Designing a minibinder for a YlbF family regulator

The target is a YlbF family regulator from Bacillota, or possibly one domain of it. Its site is a largely helical surface where aromatic and aliphatic side chains lie among charged ones. The binder has 65 residues and presents two helices joined by a loop.

Target sequence: MDIIEMARDLGRALQADEKYQRYVNATLENDKDQVLQDLIGKFNTLRVDINREISKSEKDQEKIARLDSEFKTTYRLIMERPGMMEYNAAKSDLDGLVQFINQIIVGSANGQDPDNIQQSTGCTGSCSSCSGCGN

Starting binder: MDKEEIKELLKRLIGHFAILEEIYEIFSPRGGKLLSRRQRDELIEEMKEYMKLIDKYEKELEEEQ

Structure prediction before any mutation:
Amino acid sequence: MDIIEMARDLGRALQADEKYQRYVNATLENDKDQVLQDLIGKFNTLRVDINREISKSEKDQEKIARLDSEFKTTYRLIMERPGMMEYNAAKSDLDGLVQFINQIIVGSANGQDPDNIQQSTGCTGSCSSCSGCGN
Amino acid sequence: MDKEEIKELLKRLIGHFAILEEIYEIFSPRGGKLLSRRQRDELIEEMKEYMKLIDKYEKELEEEQ
Repeated sequence: MDIIEMARDLGRALQADEKYQRYVNATLENDKDQVLQDLIGKFNTLRVDINREISKSEKDQEKIARLDSEFKTTYRLIMERPGMMEYNAAKSDLDGLVQFINQIIVGSANGQDPDNIQQSTGCTGSCSSCSGCGN
Repeated sequence: MDKEEIKELLKRLIGHFAILEEIYEIFSPRGGKLLSRRQRDELIEEMKEYMKLIDKYEKELEEEQ
């Protein structure tokens, strides 16, 4: 099997991986979360309103303060949605896997032994006991 | 605006810019499709506007000192 076909097999295996499935599911749940979508809509409206007020020659500081408070509250509510917390966790895990695969590919192209390339972030709290930390 | 009003507005602008920056990073292409491409482009243009306003008011504070 040629190297391009092996890369396509890797792509298919990546899409079968539970980290990828978790990421896809988290994305779909956010797309279906009407509360989150309404909050994003409110956030976008507040962005426009704040920008309009800060662009005026004479600033209404009381109105800006009220809009600022609503803006920050809406932002917090968005980030606290259960779908957003799961999304960020799934994204972090998948990004780690993709980064490791990229390290293997790039390291191999640079003449490193593929079997000795280790994931640099897999040694939480004890890099001195992981043979791959720092590679 | 007096000096204290400019300082307060500047704090708000910096805080808003930080939030827009975080939203842009979290919803990067690798992070999914929570914002449309159009919305991501709008954020970039807004962040440029915020940098311009922050620079303006920082200079005004320096000139009044």

Every structure and outcome here is computed, and none rests on a measured affinity. Each candidate is built on the best design so far, called the reference, and changes always refer to the binder.

In the I19A/L34P variant, predicted recognition of the target is far poorer than in the reference. Ile19, in the first helix, lies against the target's Phe43, Phe71 and Tyr75, while loop residue Leu34 touches its Asn30 and Tyr87. The candidate has no reliable pose. Alanine may leave the aromatic patch underfilled, or proline may distort the loop.

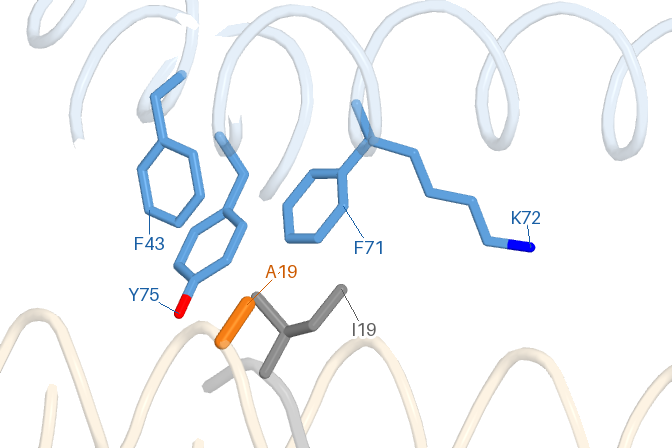
I19A beside target Phe43, Phe71, Lys72 and Tyr75, with the old side chain gray, the new one orange and target residues blue. These views use one predicted model apiece and draw its polar contacts as dashes; only those that persist from model to model count as bonds in the text.

M1F/L53Q appears neutral for predicted binding. The binder's first residue moves from the target's Lys59 to its Gln61. Gln53, in the second helix, keeps leucine's contact with target Ile54 and adds a hydrogen bond to Lys59, so this position seems to accept a polar group. Binder Ile19 loses touch with target Phe43.

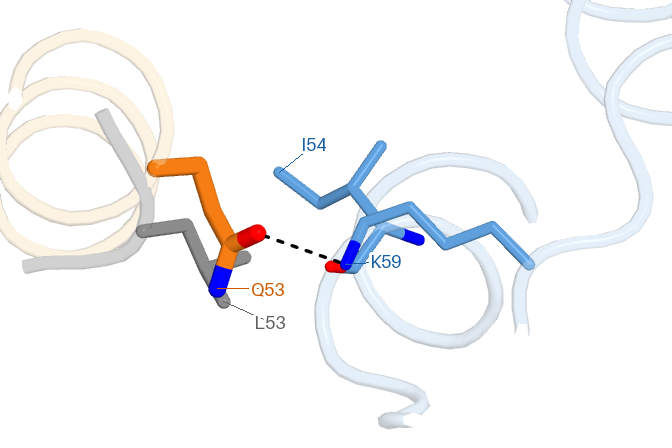
L53Q with target Ile54 and Lys59.

Scoring of E5M/R30Y places it level with the reference. Met5 rests on target Gln61, which glutamate only grazed. In the loop, Tyr30 gives up arginine's salt bridge to target Asp95, keeps the backbone hydrogen bond to Tyr23, and lies against Tyr23, Lys91, Leu94 and Asp95. The added packing may offset the lost charge pair.

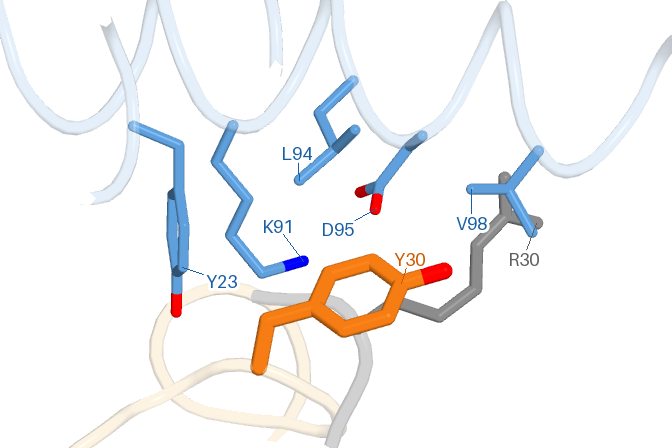
R30Y with target Tyr23, Lys91, Leu94, Asp95 and Val98.

With G32V/Y57W, modelled recognition is poorer. Val32 reaches target Tyr87, where glycine had no steady partner. Trp57, however, lacks tyrosine's hydroxyl and loses its hydrogen bond and most of its contact with target Lys59. The salt bridge from binder Glu42 to target Arg47 also goes, and these losses may outweigh the gain.

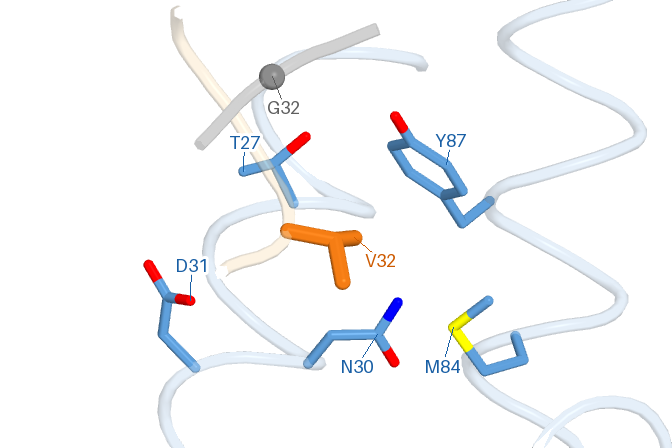
G32V near target Thr27, Asn30, Asp31, Met84 and Tyr87, with the old binder laid onto the new pose.

M1L/L20E appears to compromise predicted binding severely, leaving no dependable pose. Met1 touches target Lys59, and Leu20 lies along target Arg47. Glutamate might seem a natural partner for arginine, but here it probably puts a charge where nonpolar packing is needed. Position 1 has already accepted phenylalanine, making L20E the likelier cause.

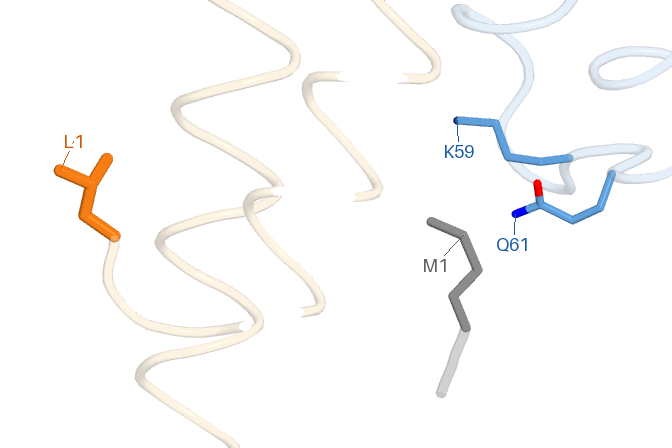
M1L near target Lys59 and Gln61, with the variant laid onto the reference pose.

Scoring puts I19M/Q39L below the reference. Met19 keeps the target's Phe71 and Tyr75 but exchanges Phe43 for Lys72, while position 39 remains at the fringe near target Asn44. Flexible methionine may fit the aromatic patch less snugly than branched isoleucine. Losing Phe43 cannot be the whole explanation, since M1F/L53Q loses it without penalty.

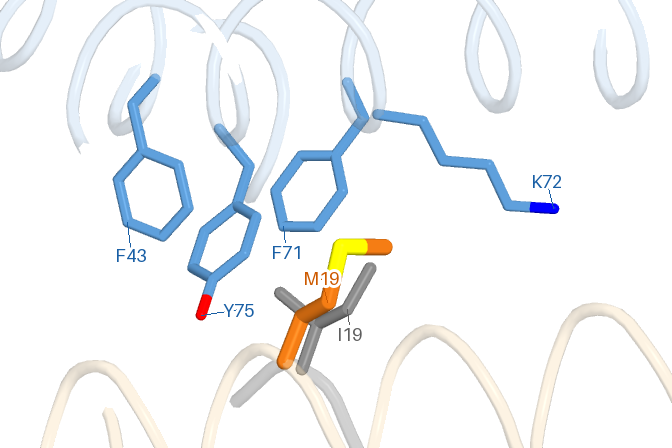
I19M with target Phe43, Phe71, Lys72 and Tyr75.

In the I26H/R30Q variant, predicted recognition about equals that of the reference. Ile26 sits against target Met79 and Tyr87, which histidine only brushes. Gln30 loses both the salt bridge to target Asp95 and the hydrogen bond to Tyr23. Nothing evident replaces these contacts, suggesting that the end of the first helix and the adjoining loop are forgiving.

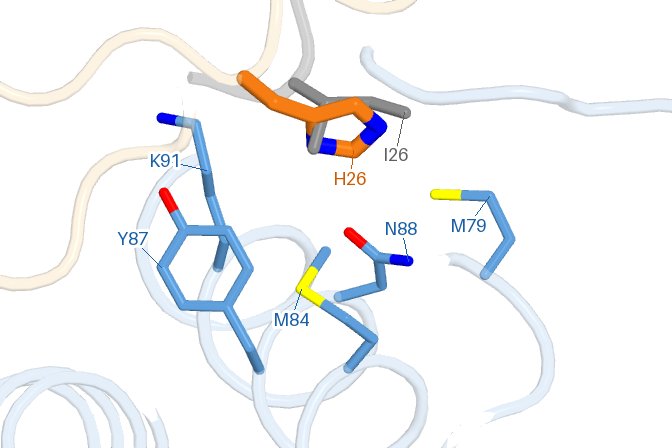
I26H with target Met79, Met84, Tyr87, Asn88 and Lys91.

E22Q/I23K appears to weaken modelled binding greatly, and no trustworthy pose emerges. Glu22 hydrogen-bonds to target Tyr75, which glutamine could in principle also do. Ile23 nestles against the target's Phe43 and Tyr75, so burying lysine's charge there is the more plausible problem.

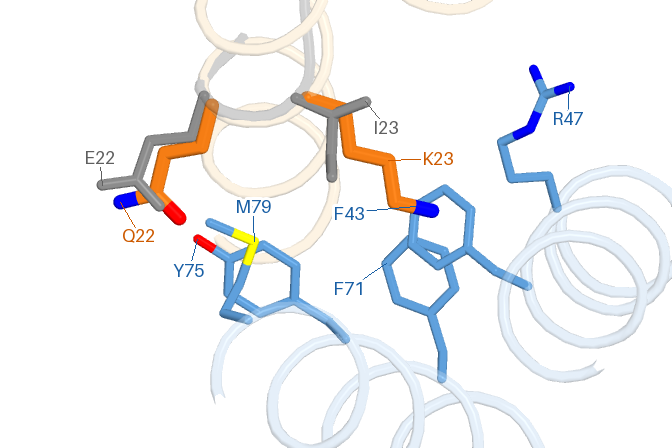
E22Q/I23K near target Phe43, Arg47, Phe71, Tyr75 and Met79, with the variant laid onto the reference pose.

Scoring places H16E/K33P above the reference, and both changes are carried forward. Glu16 retains histidine's packing against the target's Ile50, Asp68 and Phe71, but replaces a hydrogen bond to Asp68 with a nearby like charge. Pro33 has no steady target contact, where lysine skimmed Thr27 and Asp31. Binder Arg12 and Glu42 both lose salt bridges. The contacts do not explain the gain; proline may stiffen the loop, but neither change is tested alone.

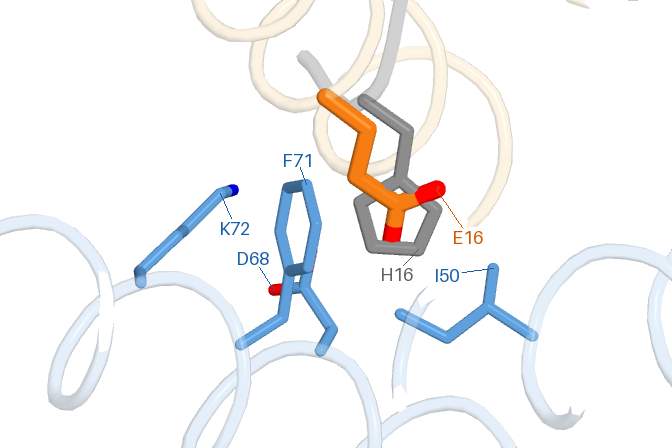
H16E with target Ile50, Asp68, Phe71 and Lys72.

For I19K/R30K, predicted recognition is far poorer than in the new reference, with no credible pose. Lysine at 30 preserves the charge that pairs with target Asp95, at a position that has tolerated larger departures. Lysine at 19 would bring a charge among the target's Phe43, Phe71 and Tyr75 and beside its Lys72, which probably matters more.

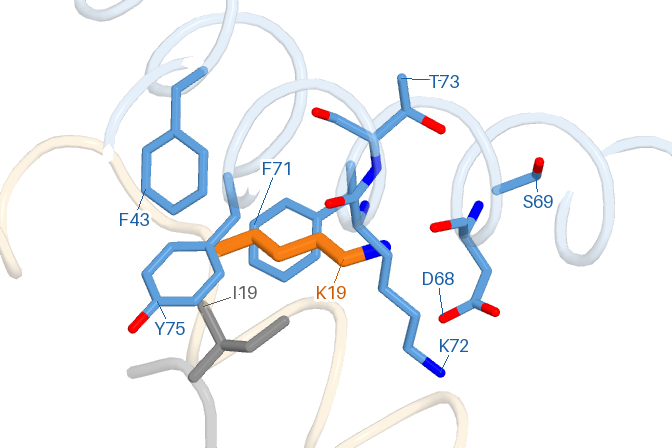
I19K near target Phe43, Asp68, Phe71, Lys72 and Tyr75, with the variant laid onto the reference pose.

E16Y/I19Y appears to cost a great deal of predicted binding. Tyr16 restores a hydrogen bond to target Asp68 and additionally reaches Ile54, yet Tyr19 loses target Phe43. Binder Arg12 and Leu53 also lose their packing on target Asp68 and Ile54, respectively. Two large rings a helical turn apart may crowd the interface.

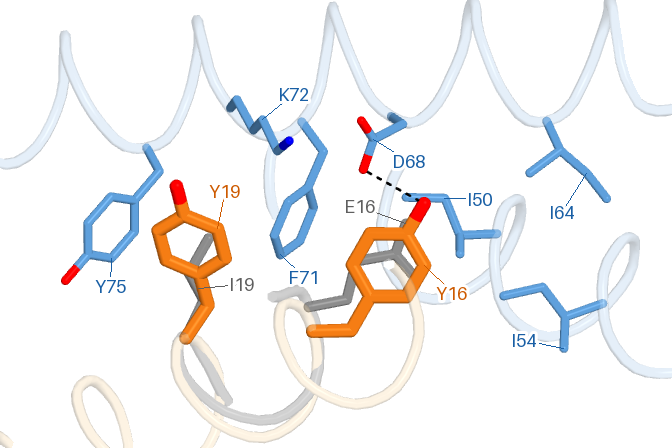
E16Y/I19Y with target Ile50, Ile54, Ile64, Asp68, Phe71, Lys72 and Tyr75.

Scoring leaves R12Y/E46S level with the reference. Tyr12 keeps arginine's contacts with target Ala65 and Asp68 and adds Ile64. In the second helix, Ser46 replaces glutamate's salt bridge to target Arg47 with a hydrogen bond. Binder Glu42 regains its own bridge to that arginine, perhaps compensating.

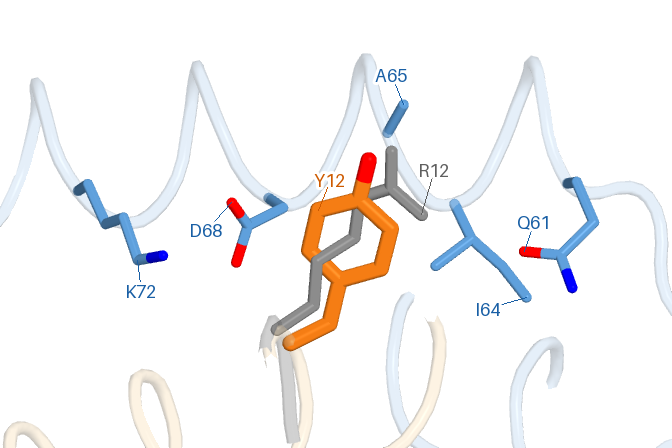
R12Y with target Gln61, Ile64, Ala65, Asp68 and Lys72.

In the G15W/I26T variant, computed recognition is much poorer, and the pose is unresolved. Gly15 lies just within reach of target Lys72, possibly leaving no room for tryptophan. Threonine at 26 offers less nonpolar surface to target Met79 and Tyr87, although the earlier tolerance of histidine there points more toward G15W.

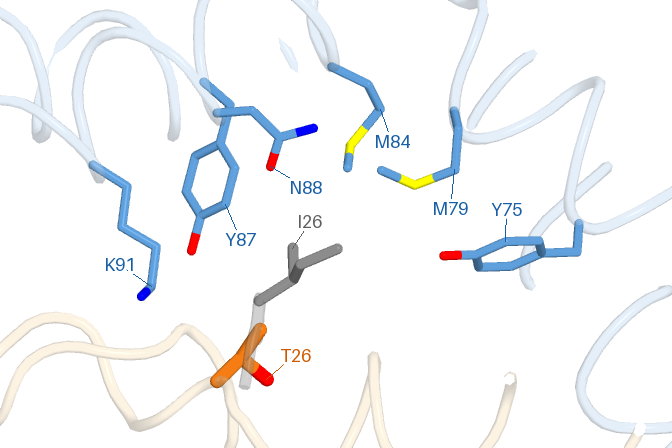
I26T near target Tyr75, Met79, Met84 and Tyr87, with the variant laid onto the reference pose.

E22D/E46R appears to reduce predicted binding sharply. Asp22 still touches target Tyr75 and forms a hydrogen bond to it. Arg46 stays against target Arg47, but the salt bridge is gone and two positive side chains now meet. That charge reversal is the natural suspect.

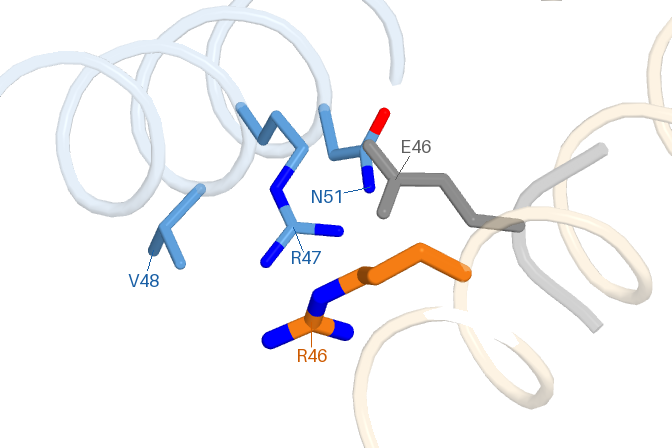
E46R with target Arg47, Val48 and Asn51.

Scoring ranks G32T/Y50H above the reference, so this pair is carried forward too. Thr32 settles against target Thr27, where glycine only grazed Tyr23, and His50 keeps tyrosine's contact with target Ile54. Along the second helix, Glu42 regains its salt bridge to target Arg47, Glu46 reaches target Asn51, and Glu49 hydrogen-bonds to target Ser55. The smaller ring may let this helix seat better, or the loop contact may help; the two effects cannot be separated.

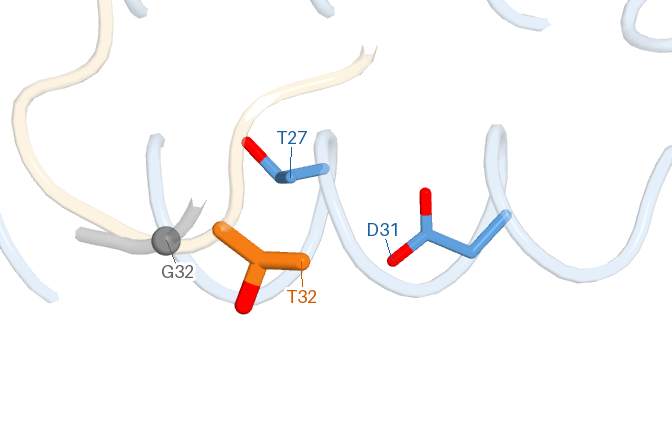
G32T near target Thr27 and Asp31, with the old binder laid onto the new pose.

With R12Q/E22D, predicted recognition matches that of the updated reference. Gln12 keeps target Asp68 but loses Ala65, and Asp22 preserves both the packing and the hydrogen bond at target Tyr75. This tolerance of aspartate strengthens the case against E46R.

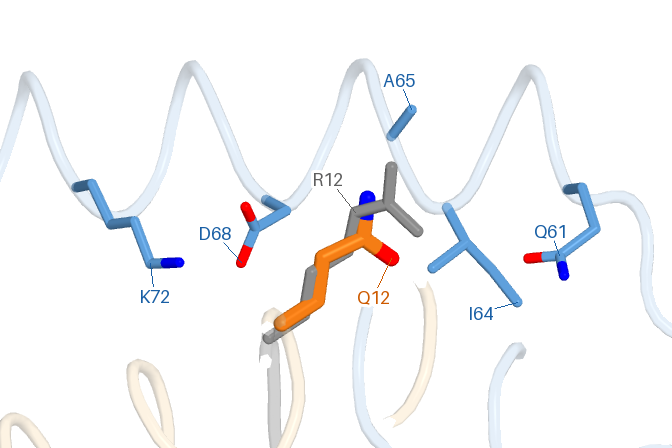
R12Q with target Gln61, Ile64, Ala65, Asp68 and Lys72.

L13P/E46D appears to damage predicted binding badly, giving no settled pose. Leu13 meets target Ile54 from within the first helix, where proline would interrupt backbone hydrogen bonding. Aspartate at 46 shortens the reach toward target Arg47 and Asn51 but keeps the charge, so helix disruption is the likelier explanation.

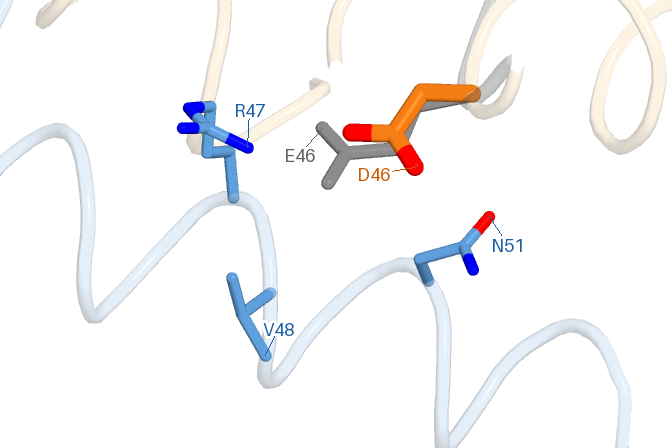
E46D near target Arg47, Val48 and Asn51, with the variant laid onto the reference pose.

Scoring of E22D/E46S places it alongside the reference. Asp22 again holds target Tyr75, and Ser46 trades the salt bridge for hydrogen bonds to target Arg47 and Asn51, while binder Glu49 loses its bond to target Ser55. Position 46 seems to need polar compatibility with the arginine more than a negative charge.

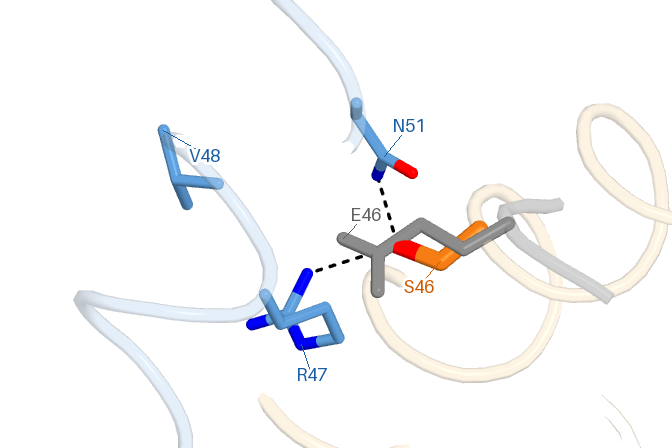
E46S with target Arg47, Val48 and Asn51.

The best design overall is therefore H16E/G32T/K33P/Y50H. Its modelled interface is confident, and it is predicted to bind far better than the start.

Final binder: MDKEEIKELLKRLIGEFAILEEIYEIFSPRGTPLLSRRQRDELIEEMKEHMKLIDKYEKELEEEQ

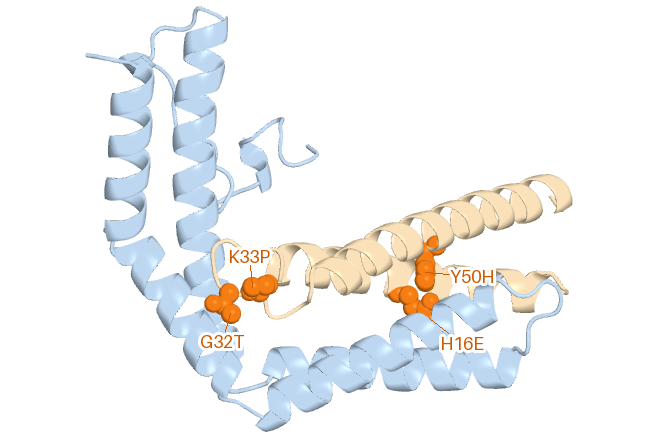
The final complex, with the target pale blue, the binder pale orange and side chains that differ from the start as orange spheres.

The predictions favor a nonpolar core on an unbroken first helix: Ile19 and Ile23 against the aromatic patch formed by the target's Phe43, Phe71 and Tyr75, Leu20 along its Arg47, and Leu13 on its Ile54. Around that core, they favor an acid at binder position 22 for target Tyr75, glutamate or serine at 46 for target Arg47, and tyrosine at 57 for target Lys59. Glu16 with Pro33, and Thr32 with His50, are supported only as pairs. Binder positions 12 and 30 accept varied side chains.

The changes to avoid, all inferred from paired substitutions, are charges at binder positions 19, 20 or 23, smaller, larger or more flexible replacements for Ile19, bulk at 15, proline within the first helix, and a positive charge at 46 facing the target's Arg47.